Sequence changes in a minibinder against MerD

The target was the HTH-type transcriptional regulator MerD from a Gammaproteobacteria bacterium.

Target sequence: MKAYTISRLARDAGVSVHIVRDYELRGLFRPCKCTTNGYRIYDKPCLQRLRFILAGKEAGLSLGELECLCKAMDDSDTEHFQRSVTRIRELLAQKIGLQRKFGRQLSALLPHVSRA

Starting binder sequence: MTYEEYAKLDHGPEFDEQFIDVIMDEFRKNGYSPKDENYKEQAKKAFDQLMDELGIDDELEMIFYFKKFIKAIEEARQ

All structures and binding effects were model predictions, and experiments might show otherwise.

The first variant combined Phe15→Pro, Gln18→Leu and Gly55→Val in the binder, and was predicted to bind far more poorly than the starting design. It could not be placed reliably on the target. Originally, Phe15 lay against target Ile6 and Arg21, Gln18 met target Asn37 and Tyr39, and Gly55 formed a backbone hydrogen bond with target Ala3. Proline may have disrupted the binder's second helix, but the three effects could not be separated.

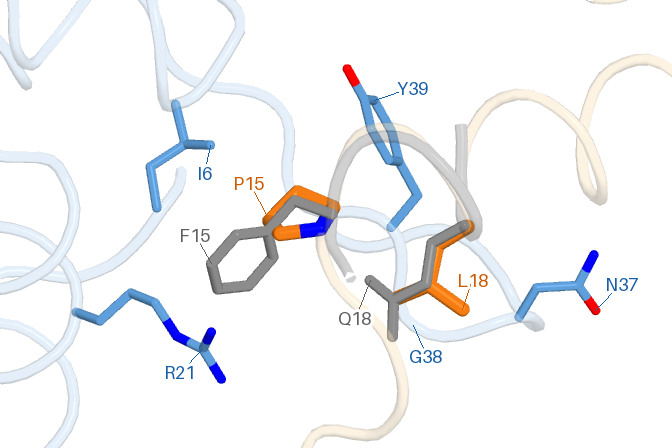
Phe15→Pro and Gln18→Leu near target Ile6, Arg21, Asn37 and Tyr39, with old side chains in gray, new ones in orange and target residues in blue. Here and below, any dashes link polar atoms that lie close in one sampled model; the description keeps to bonds found in a majority of the models.

Predicted affinity after Glu61→Asp was greatly improved, and this variant became the incumbent, the design on which further changes were made. Both acids, in the binder's fourth helix, touched and hydrogen-bonded to target Thr5. The gains lay elsewhere: binder Met1 reached target Arg11, while binder Gln18 and Tyr65 gained hydrogen bonds to the target's Asn37 backbone and Ser7, respectively. The shorter side chain may have allowed a closer fit.

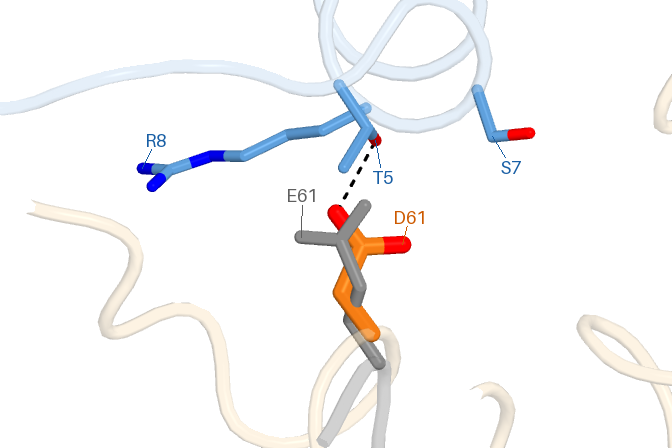
Glu61→Asp beside target Thr5, Ser7 and Arg8.

For the binder loop change Gly55→Ala, the prediction was weaker binding than the incumbent's. The backbone bond to target Ala3 survived and binder Ile56 gained contact with target Thr5, but binder Asp57 lost a salt bridge to target Arg8. The added methyl group perhaps shifted the loop.

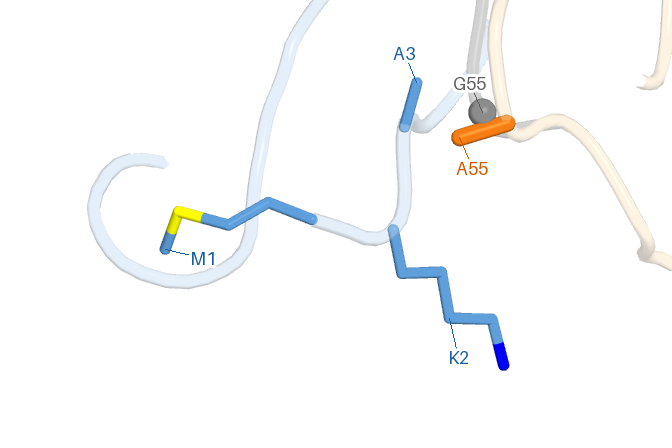
Gly55→Ala beside target Met1, Lys2 and Ala3.

The computed effect of Asp16→Thr on affinity was beneficial, and the change was carried forward. Neither residue at this second-helix position made lasting contact with the target. Binder Ile56 and Tyr65 gained packing against target Thr5 and Ser7, respectively, suggesting an indirect benefit whose cause was unclear.

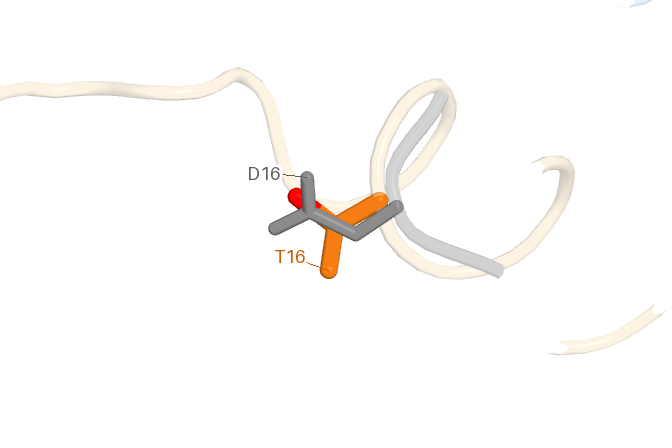
Asp16→Thr, with no target residue close enough to be drawn.

Checked in silico, Gln18→Gly looked like a large downgrade. In the second helix, Gln18 had hydrogen-bonded with target Asn37 and rested against target Tyr39, whereas glycine only grazed them. Packing against target Thr35, Thr5 and Ser7 also diminished. Removing the side chain probably cost both a polar anchor and some helix stability.

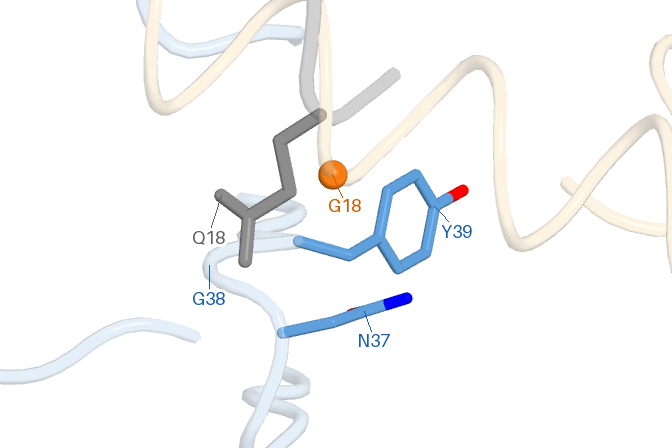
Gln18→Gly beside target Asn37, Gly38 and Tyr39.

With Asp36→Asn, binding was expected to be comparable, and the incumbent stayed. This binder loop position had no persistent target contact in either form, consistent with its charge mattering little to the interface.

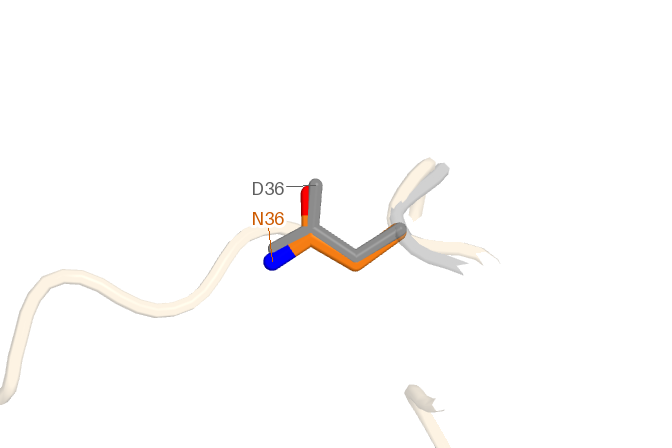
Asp36→Asn, with no target residue near enough to appear.

Modelled affinity after Phe15→Val was reduced. The binder's aromatic ring had spanned target Ile6, Val17 and Arg21, while valine only brushed target Ile6, Arg21 and Tyr39. Binder Tyr65 also lost its packing against target Ser7. Valine appeared too small to cover this largely nonpolar patch.

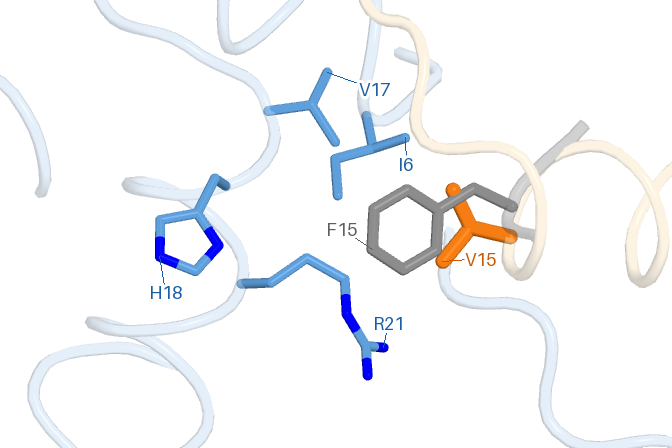
Phe15→Val among target Ile6, Val17, His18 and Arg21.

For His11→Tyr, Phe19→Tyr and Asp61→Glu together, the prediction was greatly weakened binding, and no dependable complex emerged. In the incumbent, loop residue His11 hydrogen-bonded to target Ser7, Phe19 lay against target Tyr39, and Asp61 engaged target Thr5. Restoring glutamate reversed an earlier gain and probably contributed, though either tyrosine might also have crowded the interface.

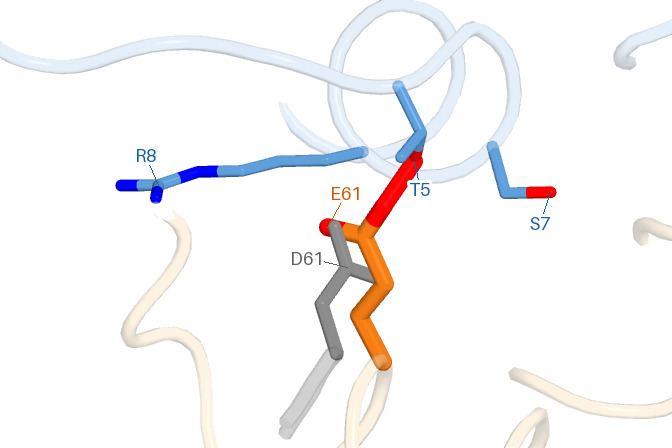
Asp61→Glu near target Thr5, Ser7 and Arg8.

The expected effect of Phe19→Val on affinity was strongly detrimental. Valine still touched target Tyr39, and binder Asp10 gained packing against target His18. However, binder Gln18 lost its hydrogen bonds with target Asn37, and binder Val22 left target Thr35. The large ring seemed to position the second helix so that its neighbours could reach their partners.

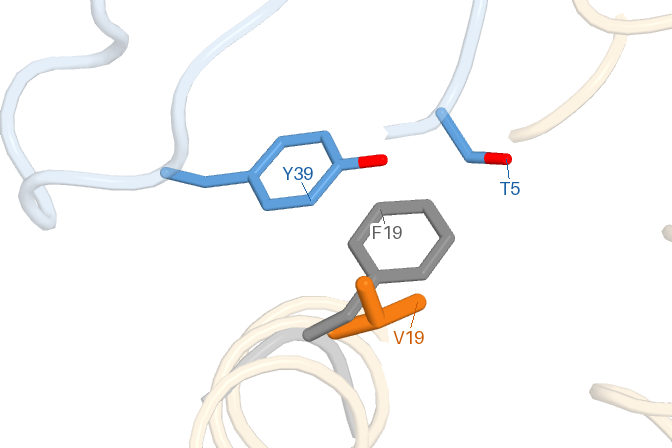
Phe19→Val beside target Thr5 and Tyr39.

In the computed comparison, Asp58→Glu was a large step down. The binder's loop aspartate had formed salt bridges with target Arg8 and Arg11; glutamate touched Arg8 but bridged neither. Binder Asp57 also lost its bridge to Arg8, and binder Met1 and Ile56 lost packing. A new bridge from binder Glu14 to target Arg21 did not compensate. Since charge was conserved, the extra methylene probably misplaced the carboxylate.

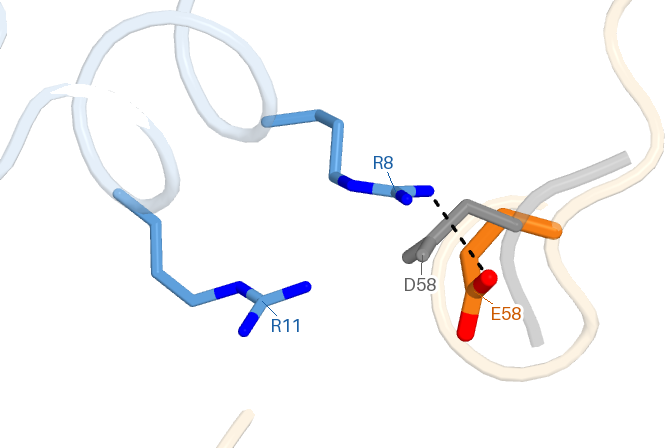
Asp58→Glu beside target Arg8 and Arg11.

With Tyr6→Asn in the binder's first helix, binding was predicted to be far poorer. Tyrosine had rested against target Arg11, and the variant had no well-defined binding position. A small amide probably could not replace the broad surface that an aromatic ring offers arginine.

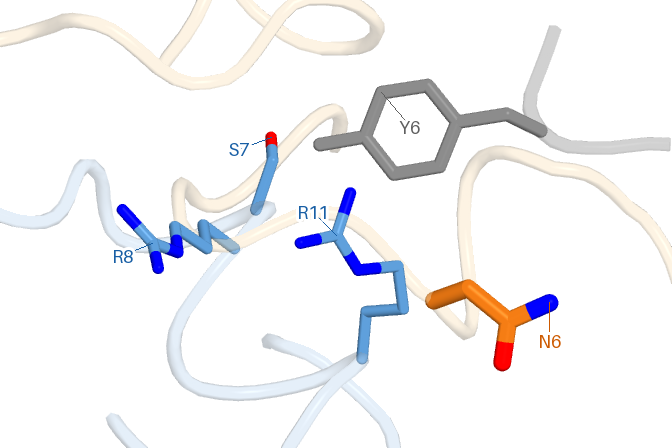
Tyr6→Asn laid onto the earlier design's pose, near target Ser7, Arg8 and Arg11.

Computed affinity after Phe19→Asp was sharply reduced. The binder's phenylalanine had contacted target Tyr39, but with aspartate the arrangement of the complex was uncertain. As with valine, losing the ring was a likely cause, here perhaps compounded by the cost of burying a charge.

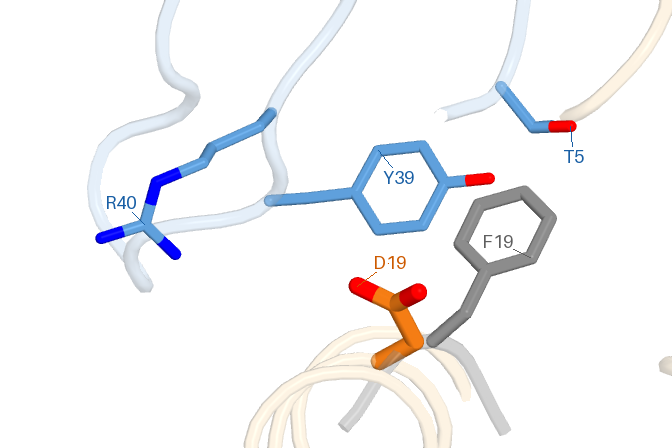
Phe19→Asp near target Thr5, Tyr39 and Arg40.

For Val22→Leu, Gly55→Ala and Leu60→Ile together, the prediction was improved binding, and all three entered the incumbent. In the second helix, Leu22 kept valine's contact with target Thr35 and also reached target Asn37. Binder Ala55 retained the backbone bond to target Ala3, and fourth-helix Ile60, like leucine, only skimmed target Arg11. Binder Tyr6 gained contact with target Ser7 and a hydrogen bond to the target's Arg8 backbone, while target Thr5 gained binder Phe19 as a partner and lost Ile56. Leucine's longer reach was a plausible contributor, particularly as Gly55→Ala alone had been unfavorable, but no variant isolated the source of the gain.

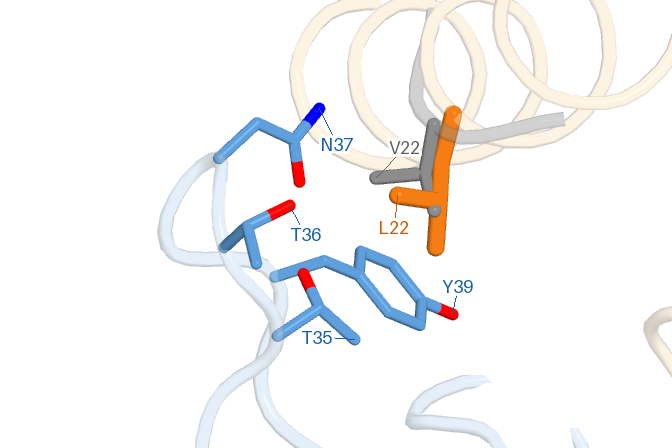
Val22→Leu beside target Thr35, Thr36, Asn37 and Tyr39.

The modelled effect of Met1→Glu, Glu14→Asn and Asp61→Glu on affinity was strongly detrimental. At the binder's N-terminus, Glu1 kept methionine's contact with target Arg11 and added salt bridges to it and target Arg8. Binder Leu9 and Leu54 also gained contacts, but Tyr6 lost its hold on target Ser7, Arg8 and Arg11. Second-helix position 14 lost a marginal contact with target His18, and Glu61 still bonded to target Thr5. Displacement of Tyr6, the longer acid at 61, or both may have outweighed the new bridges.

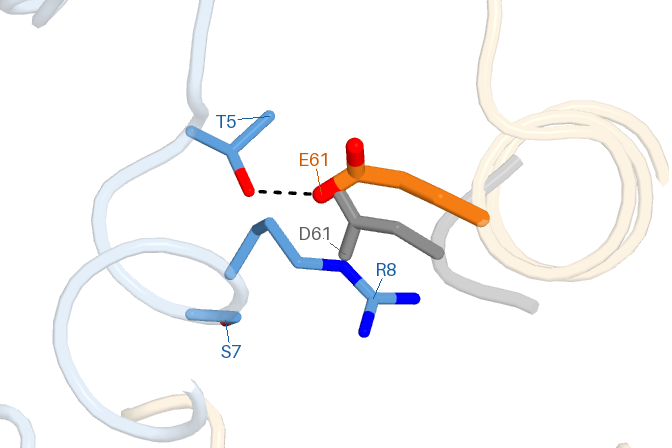
Asp61→Glu shown with target Thr5, Ser7 and Arg8.

Assessed computationally, the binder loop changes Asp10→Glu, His11→Gln and Ala55→Gly together looked like a severe downgrade. No trustworthy binding geometry was obtained. Asp10 and His11 had hydrogen-bonded to target His18 and Ser7, respectively, and Ala55 to the target's Ala3 backbone. Because glycine had served at 55 in earlier incumbents, altered hydrogen-bond geometry at 10 or 11 was the likelier, though unproven, cause.

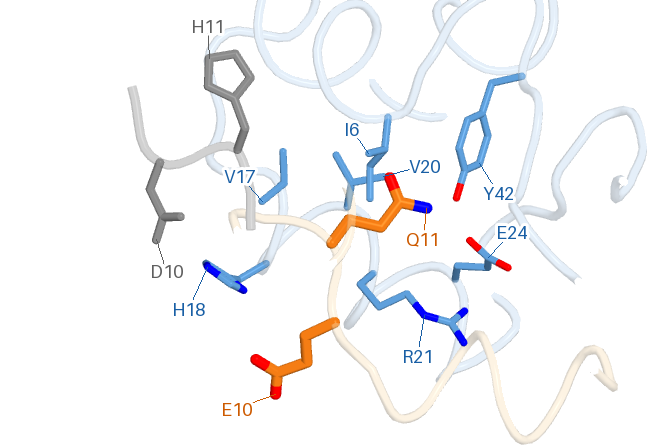
Asp10→Glu and His11→Gln laid onto the earlier design's pose, near target Ile6, Val17, His18 and Arg21.

With Leu22→Ile, binding was expected to be poorer, and the binder kept leucine. Isoleucine retained target Thr35 and Asn37 as partners and added target Tyr39, so the contacts did not explain the decline. Branching next to the backbone may have suited this helical site less well.

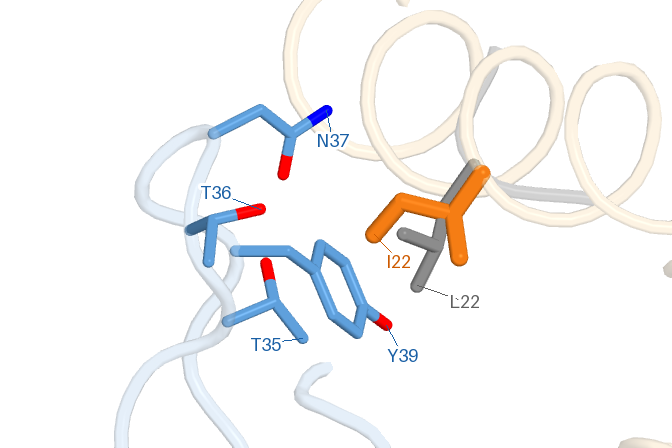
Leu22→Ile beside target Thr35, Thr36, Asn37 and Tyr39.

The best design overall carried Asp16→Thr, Val22→Leu, Gly55→Ala, Leu60→Ile and Glu61→Asp. It was predicted to bind far better than the starting design, through a confidently modelled interface.

Final binder sequence: MTYEEYAKLDHGPEFTEQFIDLIMDEFRKNGYSPKDENYKEQAKKAFDQLMDELAIDDEIDMIFYFKKFIKAIEEARQ

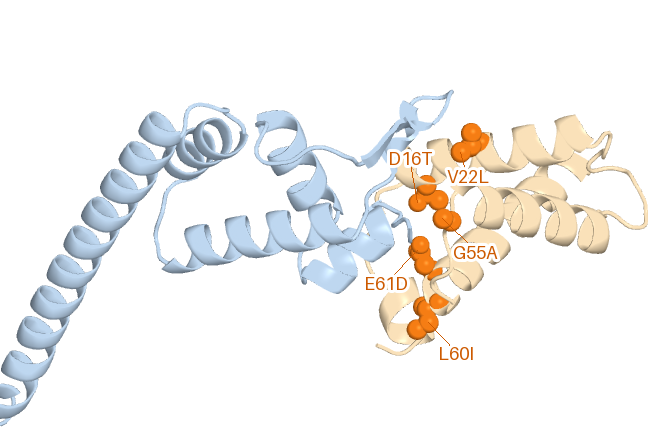
The whole final complex, with the target in pale blue, the binder in pale orange and side chains that differ from the start as orange spheres.

Taken together, the predictions favored aromatic rings at three binder positions: Tyr6 against target Arg11, Phe15 over target Ile6, Val17 and Arg21, and Phe19 against target Thr5 and Tyr39. Facing target Thr35 to Tyr39, they favored a hydrogen-bonding glutamine at binder position 18 and leucine over isoleucine at 22. Short acids were preferred at binder position 58, opposite target Arg8 and Arg11, and at 61, opposite target Thr5. Away from the interface, threonine was preferred to aspartate at 16. The best design also retained hydrogen bonds from Asp10 to target His18, from His11 and Tyr65 to target Ser7, and from the backbone at 55 to target Ala3, along with salt bridges from Asp57 to target Lys2 and Arg8. The predictions argued against shrinking the binder's aromatic anchors, placing an acid at 19, removing the side chain at 18, lengthening Asp58 or Asp61, and introducing Ala55 on its own.